# Side-chain swaps in an antibody Fv against the inhibitor of trypsin and Hageman factor

The target was the inhibitor of trypsin and Hageman factor from Lamiales: MLIYFLSTCINICTLTGKKYKSEWPELVGLPGPQCKATIERDNPTVVVVLVPPPGWIDRDFCCNRVYVFLDDGGLCLFAPKLG

The starting Fv, numbered sequentially along its heavy and light chains, was: VH: QVQLVQSGAEVKKPGSSVKVSCKASGGTFDSQPIGWVRQAPGQGLEWVGSVVLVNGRTNYARKFQGRVTITADKSSNIAYMELTSLRFEDTAVYYCARRLVIFDPSGRGIYPRFGWVWGQGTTVTVSS VL: QSALTQPPSASGSPGQSVTISCTGTYNDVRNFNYVSWYQQHAGKVPKLMIFEVSKRPSGVPDRFSGSKSGNTASLTVSGLQAEDEADYYCSSRASDKNLWVFGGGTKLTVL

Folding the sequences together gives this model.
Amino acid sequence: MLIYFLSTCINICTLTGKKYKSEWPELVGLPGPQCKATIERDNPTVVVVLVPPPGWIDRDFCCNRVYVFLDDGGLCLFAPKLG
Amino acid sequence: QVQLVQSGAEVKKPGSSVKVSCKASGGTFDSQPIGWVRQAPGQGLEWVGSVVLVNGRTNYARKFQGRVTITADKSSNIAYMELTSLRFEDTAVYYCARRLVIFDPSGRGIYPRFGWVWGQGTTVTVSS
Amino acid sequence: QSALTQPPSASGSPGQSVTISCTGTYNDVRNFNYVSWYQQHAGKVPKLMIFEVSKRPSGVPDRFSGSKSGNTASLTVSGLQAEDEADYYCSSRASDKNLWVFGGGTKLTVL
Repeated sequence: MLIYFLSTCINICTLTGKKYKSEWPELVGLPGPQCKATIERDNPTVVVVLVPPPGWIDRDFCCNRVYVFLDDGGLCLFAPKLG
Repeated sequence: QVQLVQSGAEVKKPGSSVKVSCKASGGTFDSQPIGWVRQAPGQGLEWVGSVVLVNGRTNYARKFQGRVTITADKSSNIAYMELTSLRFEDTAVYYCARRLVIFDPSGRGIYPRFGWVWGQGTTVTVSS
Repeated sequence: QSALTQPPSASGSPGQSVTISCTGTYNDVRNFNYVSWYQQHAGKVPKLMIFEVSKRPSGVPDRFSGSKSGNTASLTVSGLQAEDEADYYCSSRASDKNLWVFGGGTKLTVL
């Protein structure tokens, strides 16, 4: 049985009184899998989506998602942040 | 337009150190690395290392581990390369280069393209 | 030993085509889909001619073309002109870091 775990997009970021880390400039230049592990540890409310070139993203804004754009070597290209 | 301007030529003695600067100007701030490449007279290009401007993360070629320190001051957009325990074979032109990312979104796609812009070079001469 | 092997020299007559090879070792090349080629005239900074194996930056004539087969990338200069006389370097990512390598370079002579 193939099980897909899909995150429901949450577009209202202020529903909780607890604030988590939302931006990771320190991860630029690190491998995608390492970025995913670090981000999901720092913010347990998000799922990381790795985006190698060329790639597709959803146009919506999700408070429970972090895109990690990867360069040609699989390294984090831009500072990851919520959205 | 991104430009890279390097510090001037240096003459150094064996055993000393040199610190070359590379100022990036023009264009937009981004998180792409500044790299350092050298070329000894009559020789090929040789990668020294890199630094990511936004967070200071470095990577050094194995040949230079232990003798090179590459740093960045993101507030001024200056990268530095310091090479210590200089030897005669360290005589070379030292180039900085900055990776460019051309971000070209289309519909739902993200299609970065990668290139490099080079500084003018800094001649370092190691002589007694 | 360089991780990228190029012939030390190549030559051709005006109007001919010349191909320069760049062969990577399995152990040191992260992803050969991102090979770049640089042209360097004596005393000048290197100029990017080809990136991502076969793509040309704006301003590079279409007589410069790139390709690959397996672990060998090739730069082809067709319609050879005197100003094409230069050193040519291939470059690729050395590992899963922000670190690259160059080939040893090929001196192209126009006869």

All structures and binding effects described here were computed, and only experiments could confirm them.

## 1. Heavy R99Y and light D96E

The first mutant combined heavy R99Y, in CDR-H3, with light D96E, in CDR-L3. The arginine had formed salt bridges with target D71 and D72, while the aspartate only grazed target P31 and L75. Predicted binding was much weaker, and the starting design remained the parent sequence. No reliable pose emerged. Tyrosine cannot supply the positive charge that paired with the target's aspartates, a plausible cause, although the two swaps could not be separated.

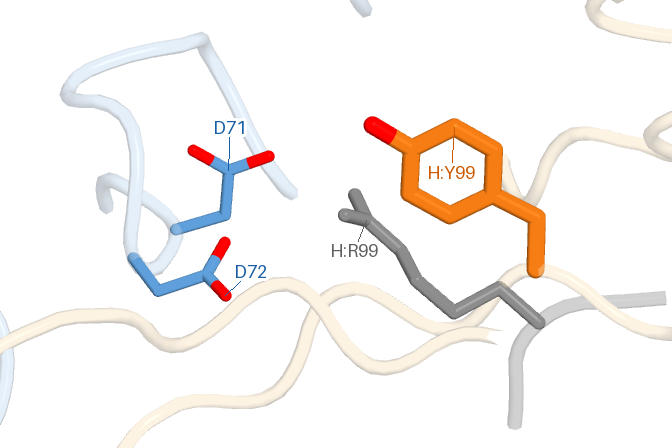
Heavy R99Y near target D71 and D72, with the mutant laid onto the parent's pose; in close-ups the old side chain is gray, the new one orange and the target's residues blue. The close-ups each come from a single predicted structure, whose polar contacts are dashed; the description keeps to bonds found in a majority of the models.

## 2. Light D96P

Light D96P put proline in place of the same aspartate at the fringe of target P31 and L75. This swap was expected to reduce affinity greatly and was dropped. The binder's placement became uncertain. Such faint contacts hardly explained the loss, but proline restricts the backbone and may have distorted CDR-L3.

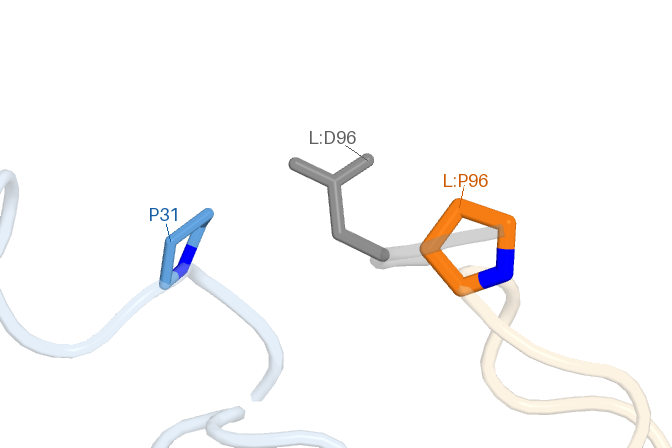
Light D96P beside target P31.

## 3. Heavy R57K and light Y34E

Heavy R57K altered a CDR-H2 arginine that hydrogen-bonded to the backbone of target E26 and V28 and lay against G29 and L30. Light Y34E replaced a CDR-L1 tyrosine resting on target D72. The pair came out far behind in the prediction and was discarded, with no dependable pose to inspect. Lysine may have served the backbone bonds poorly, and glutamate could have been repelled by target D72.

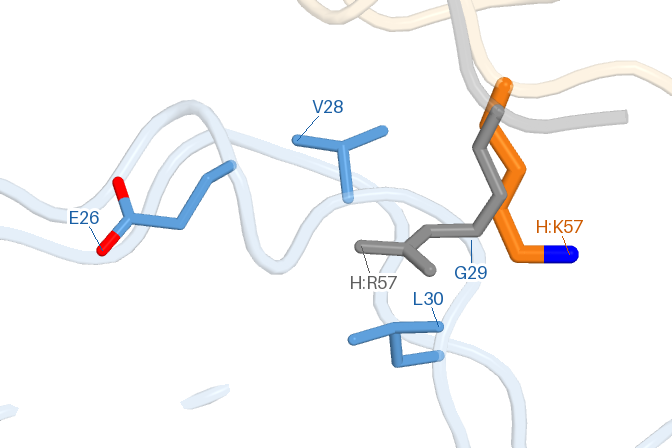
Heavy R57K with target E26, V28, G29 and L30.

## 4. Heavy F103S

In CDR-H3, heavy F103S exchanged a phenylalanine that leaned on target F78 for a small polar residue. The swap was predicted to be harmless, though it offered no gain and was not adopted. Serine made no lasting contact with the target, so this aromatic pairing apparently contributed little.

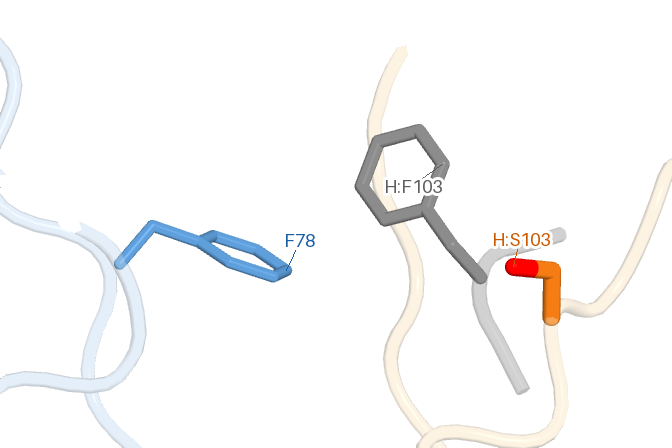
Heavy F103S next to target F78.

## 5. Heavy R99L and I110Q

Heavy R99L replaced the arginine paired with target D71 and D72. Heavy I110Q changed a CDR-H3 isoleucine that touched target I57 and F69 and shared a backbone hydrogen bond with G55. Together they were predicted to be very harmful, and the parent sequence stood. The complex could not be modelled with confidence. Losing the charge at heavy 99 was again a suspect, but so was putting a polar amide against hydrophobic target residues.

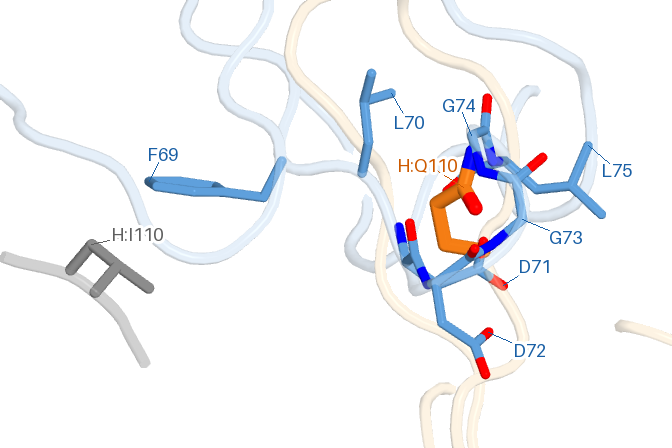
Heavy I110Q with target F69 through L75, the mutant laid onto the parent's pose.

## 6. Light N98H

Light N98H introduced histidine where a CDR-L3 asparagine had brushed target G29, D71 and L75. Predicted binding was weaker, so the swap was set aside. No trustworthy pose was obtained. The ring may have been too bulky here, but the slight original contacts left the cause unclear.

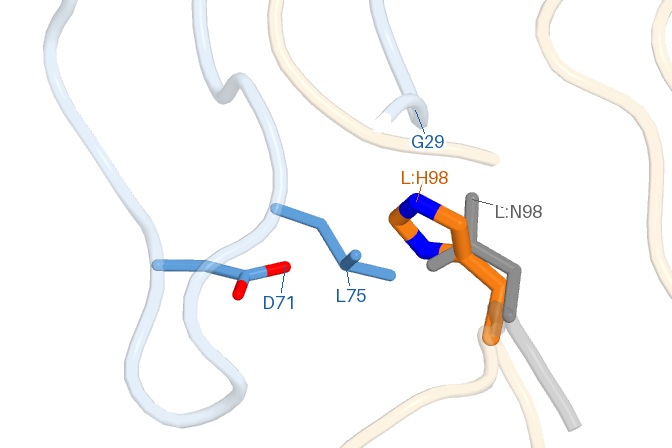
Light N98H near target G29, D71 and L75.

## 7. Heavy R57K

Heavy R57K was next made alone, at the arginine bonded to the backbone of target E26 and V28. The mutant came out behind in the prediction and was not kept. Its pose was uncertain. Since lysine preserves the charge, the loss probably reflected arginine's flat guanidinium group, which can donate hydrogen bonds to several carbonyls at once. The larger drop in mutant 3 suggested that light Y34E had added harm of its own.

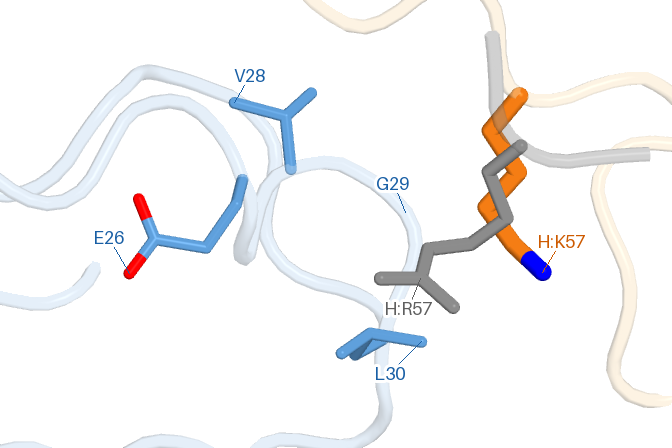
Heavy R57K alongside target E26, V28, G29 and L30.

## 8. Heavy Y111D

Heavy Y111D substituted aspartate for the CDR-H3 tyrosine lying against target P54. A large reduction in affinity was expected, and the parent sequence was retained. The binder had no well-defined position. Aromatic rings stack favorably on proline, and a short, charged side chain presumably could not provide that surface.

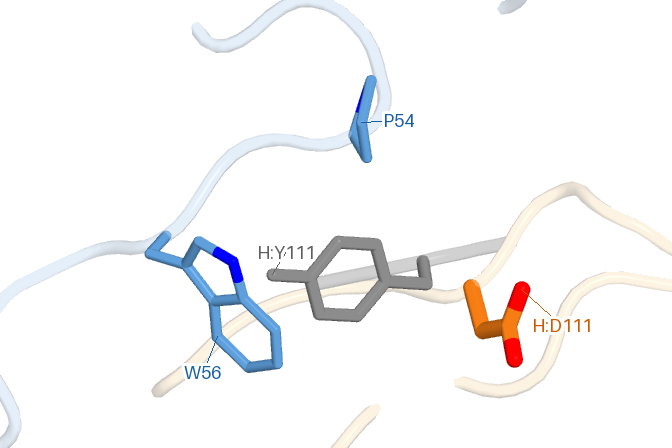
Heavy Y111D near target P54 and W56.

## 9. Light N31Y

In CDR-L1, light N31Y enlarged an asparagine that made only glancing contact with target D72. The mutant fell far behind in the prediction and was abandoned. It gave no credible pose, and the old contact did not account for so large an effect. Crowding or a change in loop shape was possible.

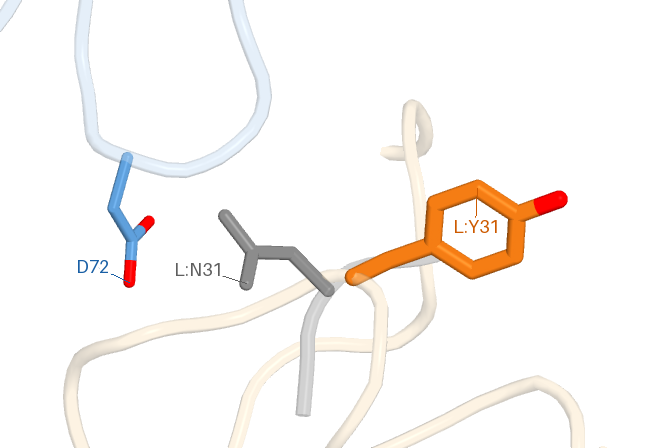
Light N31Y beside target D72.

## 10. Light R93K

Light R93K exchanged one basic residue for another in CDR-L3, where the arginine formed salt bridges with target D71 and D72 and touched G73. Predicted binding was far weaker, leaving the parent sequence unchanged. No pose could be assigned with confidence. Charge alone seemed insufficient, perhaps because engaging both carboxylates required arginine's reach and broad hydrogen-bonding group.

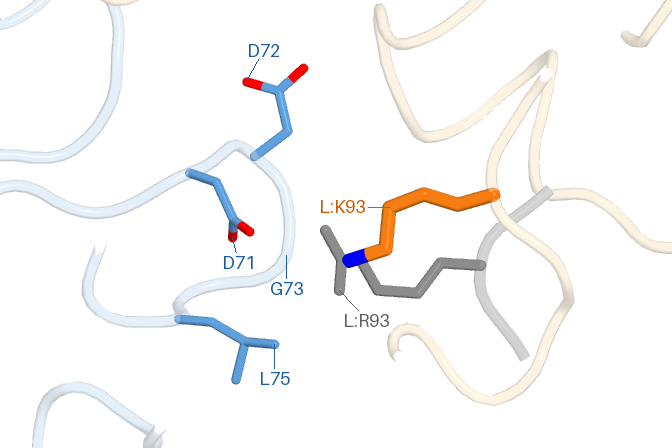
Light R93K with target D71, D72, G73 and L75.

## 11. Heavy S31I and R57F

Heavy S31I replaced a CDR-H1 serine that touched target V28 and hydrogen-bonded to the backbone of L77. Heavy R57F replaced the arginine bonded to the backbone of target E26 and V28. The combination was expected to reduce affinity sharply and went no further. The binding mode was unresolved. Neither new side chain can form conventional hydrogen bonds, so either swap could have removed an anchor.

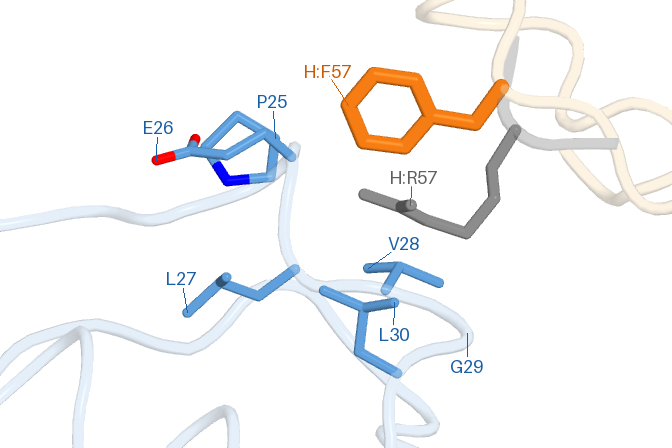
Heavy R57F with target P25 through L30, the mutant laid onto the parent's pose.

## 12. Heavy R108E

Heavy R108E reversed a charge in CDR-H3. The arginine had rested against target W56 and the like-charged R59, and its backbone hydrogen-bonded to that of target I57. Predicted binding was essentially unchanged, and the parent sequence stayed. Glutamate only skimmed target W56 and R59 and formed no salt bridge. Relief from repulsion may have offset the lost contacts, or the position may have mattered little.

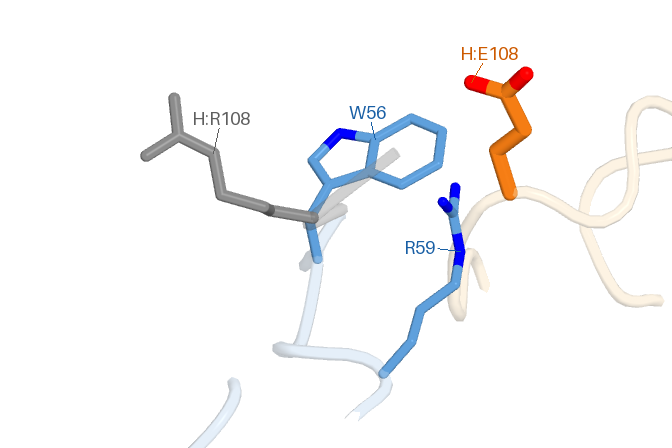
Heavy R108E near target W56 and R59, with the parent binder laid onto the new pose.

## 13. Heavy V52I

Heavy V52I added a methylene group to a CDR-H2 valine in contact with target V28. The swap was expected to enhance affinity, and this mutant became the parent sequence. Isoleucine still met target V28, while elsewhere heavy V101 lost its contact with target L77. With no new partner gained, the likeliest explanation was a snugger hydrophobic fit against the same valine.

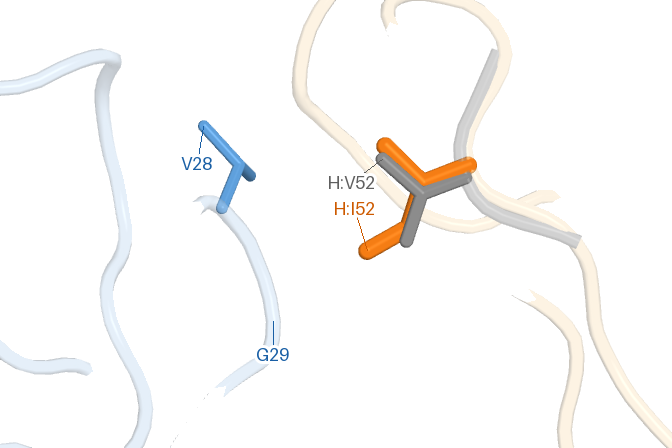
Heavy V52I beside target V28 and G29.

## 14. Heavy V54L and P105I

On the new parent sequence, heavy V54L lengthened another CDR-H2 valine touching target V28. Heavy P105I replaced a CDR-H3 proline that had no persistent target contact. The pair came out ahead in the prediction, and both swaps were carried forward.

Leucine reached target P25 as well as V28, isoleucine grazed target R59, and heavy R108 gained a salt bridge with target D58. Wider hydrophobic coverage could have helped, as could a CDR-H3 loop freed from proline's constraint. Neither swap was tested alone, so the credit could not be assigned.

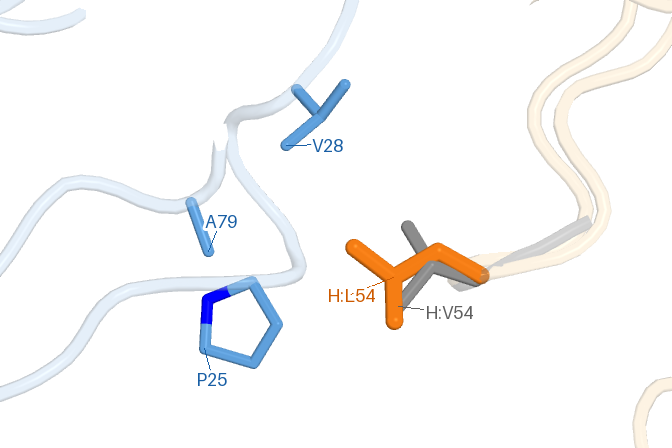
Heavy V54L with target P25, V28 and A79.

## 15. Heavy F114Y and light D96T

Heavy F114Y added a hydroxyl to a CDR-H3 ring that now lay against target D71 and L77. Light D96T changed the aspartate on the edge of target L75. These swaps were jointly predicted to be harmful and were not retained. Tyrosine touched target D71 and D72 but no longer L77, threonine still brushed L75, and the bridge from heavy R108 to target D58 disappeared. The hydroxyl may have drawn the ring away from its hydrophobic partner. However, every mutant altering light D96 had fallen behind, so that swap may also have contributed.

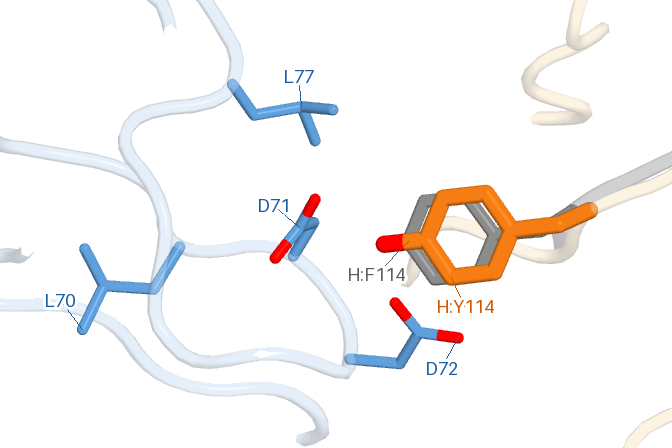
Heavy F114Y with target L70, D71, D72 and L77.

## 16. Heavy L54F and I110Y

Heavy L54F and I110Y each introduced an aromatic ring. The leucine had covered target P25 and V28, and the isoleucine had touched target I57 while bonding to G55 through its backbone. Predicted binding was much weaker, and the parent sequence was kept.

Phenylalanine added target A79 to its neighbors. Tyrosine preserved the backbone bond and traded target I57 for V51, G55 and F69. The broader contacts did not explain the loss, though one or both rings may have been too large to fit without strain.

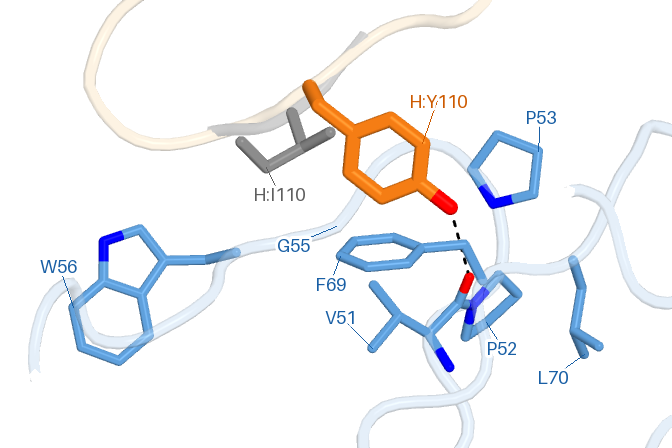
Heavy I110Y among target V51, P53, G55, W56 and F69.

## 17. Heavy G109N and P112L

Within CDR-H3, heavy G109N replaced a glycine that lightly touched target G55 and W56, and heavy P112L replaced a proline set against target P53. The mutant came out level in the prediction and did not displace the parent sequence. Both new residues kept their predecessors' contacts, suggesting that the loop tolerated this pair of larger side chains without profiting from them.

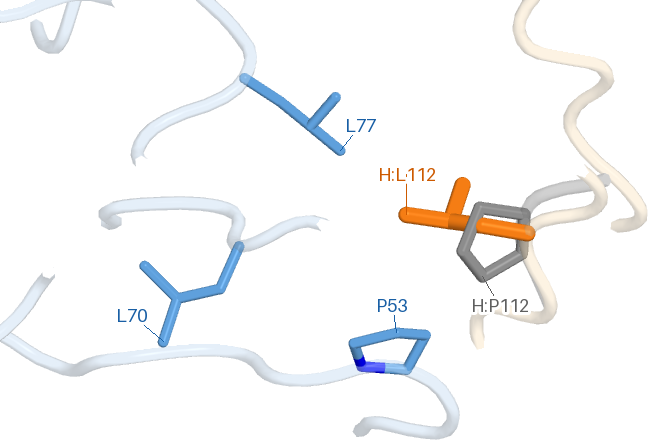
Heavy P112L near target P53, L70 and L77.

## The resulting design and the target's preferences

The best design was mutant 14, carrying heavy V52I, V54L and P105I. Its predicted binding was much stronger than that of the starting Fv, with a moderately confident modelled interface.

Its sequence was: VH: QVQLVQSGAEVKKPGSSVKVSCKASGGTFDSQPIGWVRQAPGQGLEWVGSVILLNGRTNYARKFQGRVTITADKSSNIAYMELTSLRFEDTAVYYCARRLVIFDISGRGIYPRFGWVWGQGTTVTVSS VL: QSALTQPPSASGSPGQSVTISCTGTYNDVRNFNYVSWYQQHAGKVPKLMIFEVSKRPSGVPDRFSGSKSGNTASLTVSGLQAEDEADYYCSSRASDKNLWVFGGGTKLTVL

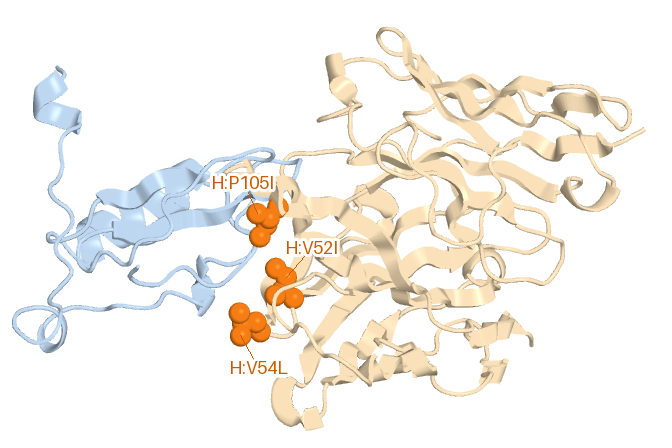
The whole final complex, with the target pale blue, the binder pale orange and the side chains that differ from the start as orange spheres.

The predictions favored arginine at two polar sites. Heavy R57 bonded to the target backbone at E26 and V28, and light R93 paired with target D71 and D72; lysine was an inadequate substitute at either. Heavy R99 also engaged target D71 and appeared worth preserving, although it was only changed alongside other swaps. Heavy S31, Q32 and N55 supplied further hydrogen bonds to the target backbone, but none was tested alone.

On the nonpolar surfaces, the predictions favored modest aliphatic growth around target V28 and P25, with isoleucine at heavy 52 and, less certainly, leucine at heavy 54. They also preferred tyrosine to aspartate at heavy 111, against target P54. The best design retained heavy I110 against target I57 and heavy F114 against target L77, whereas heavy 103, 108, 109 and 112 tolerated the swaps tried.

The changes to avoid, by these predictions, were losing the key arginines, introducing rings at heavy 54 and 110 together, placing an acid beside target D72, and treating light N31, D96 and N98 as free to vary merely because their contacts were faint.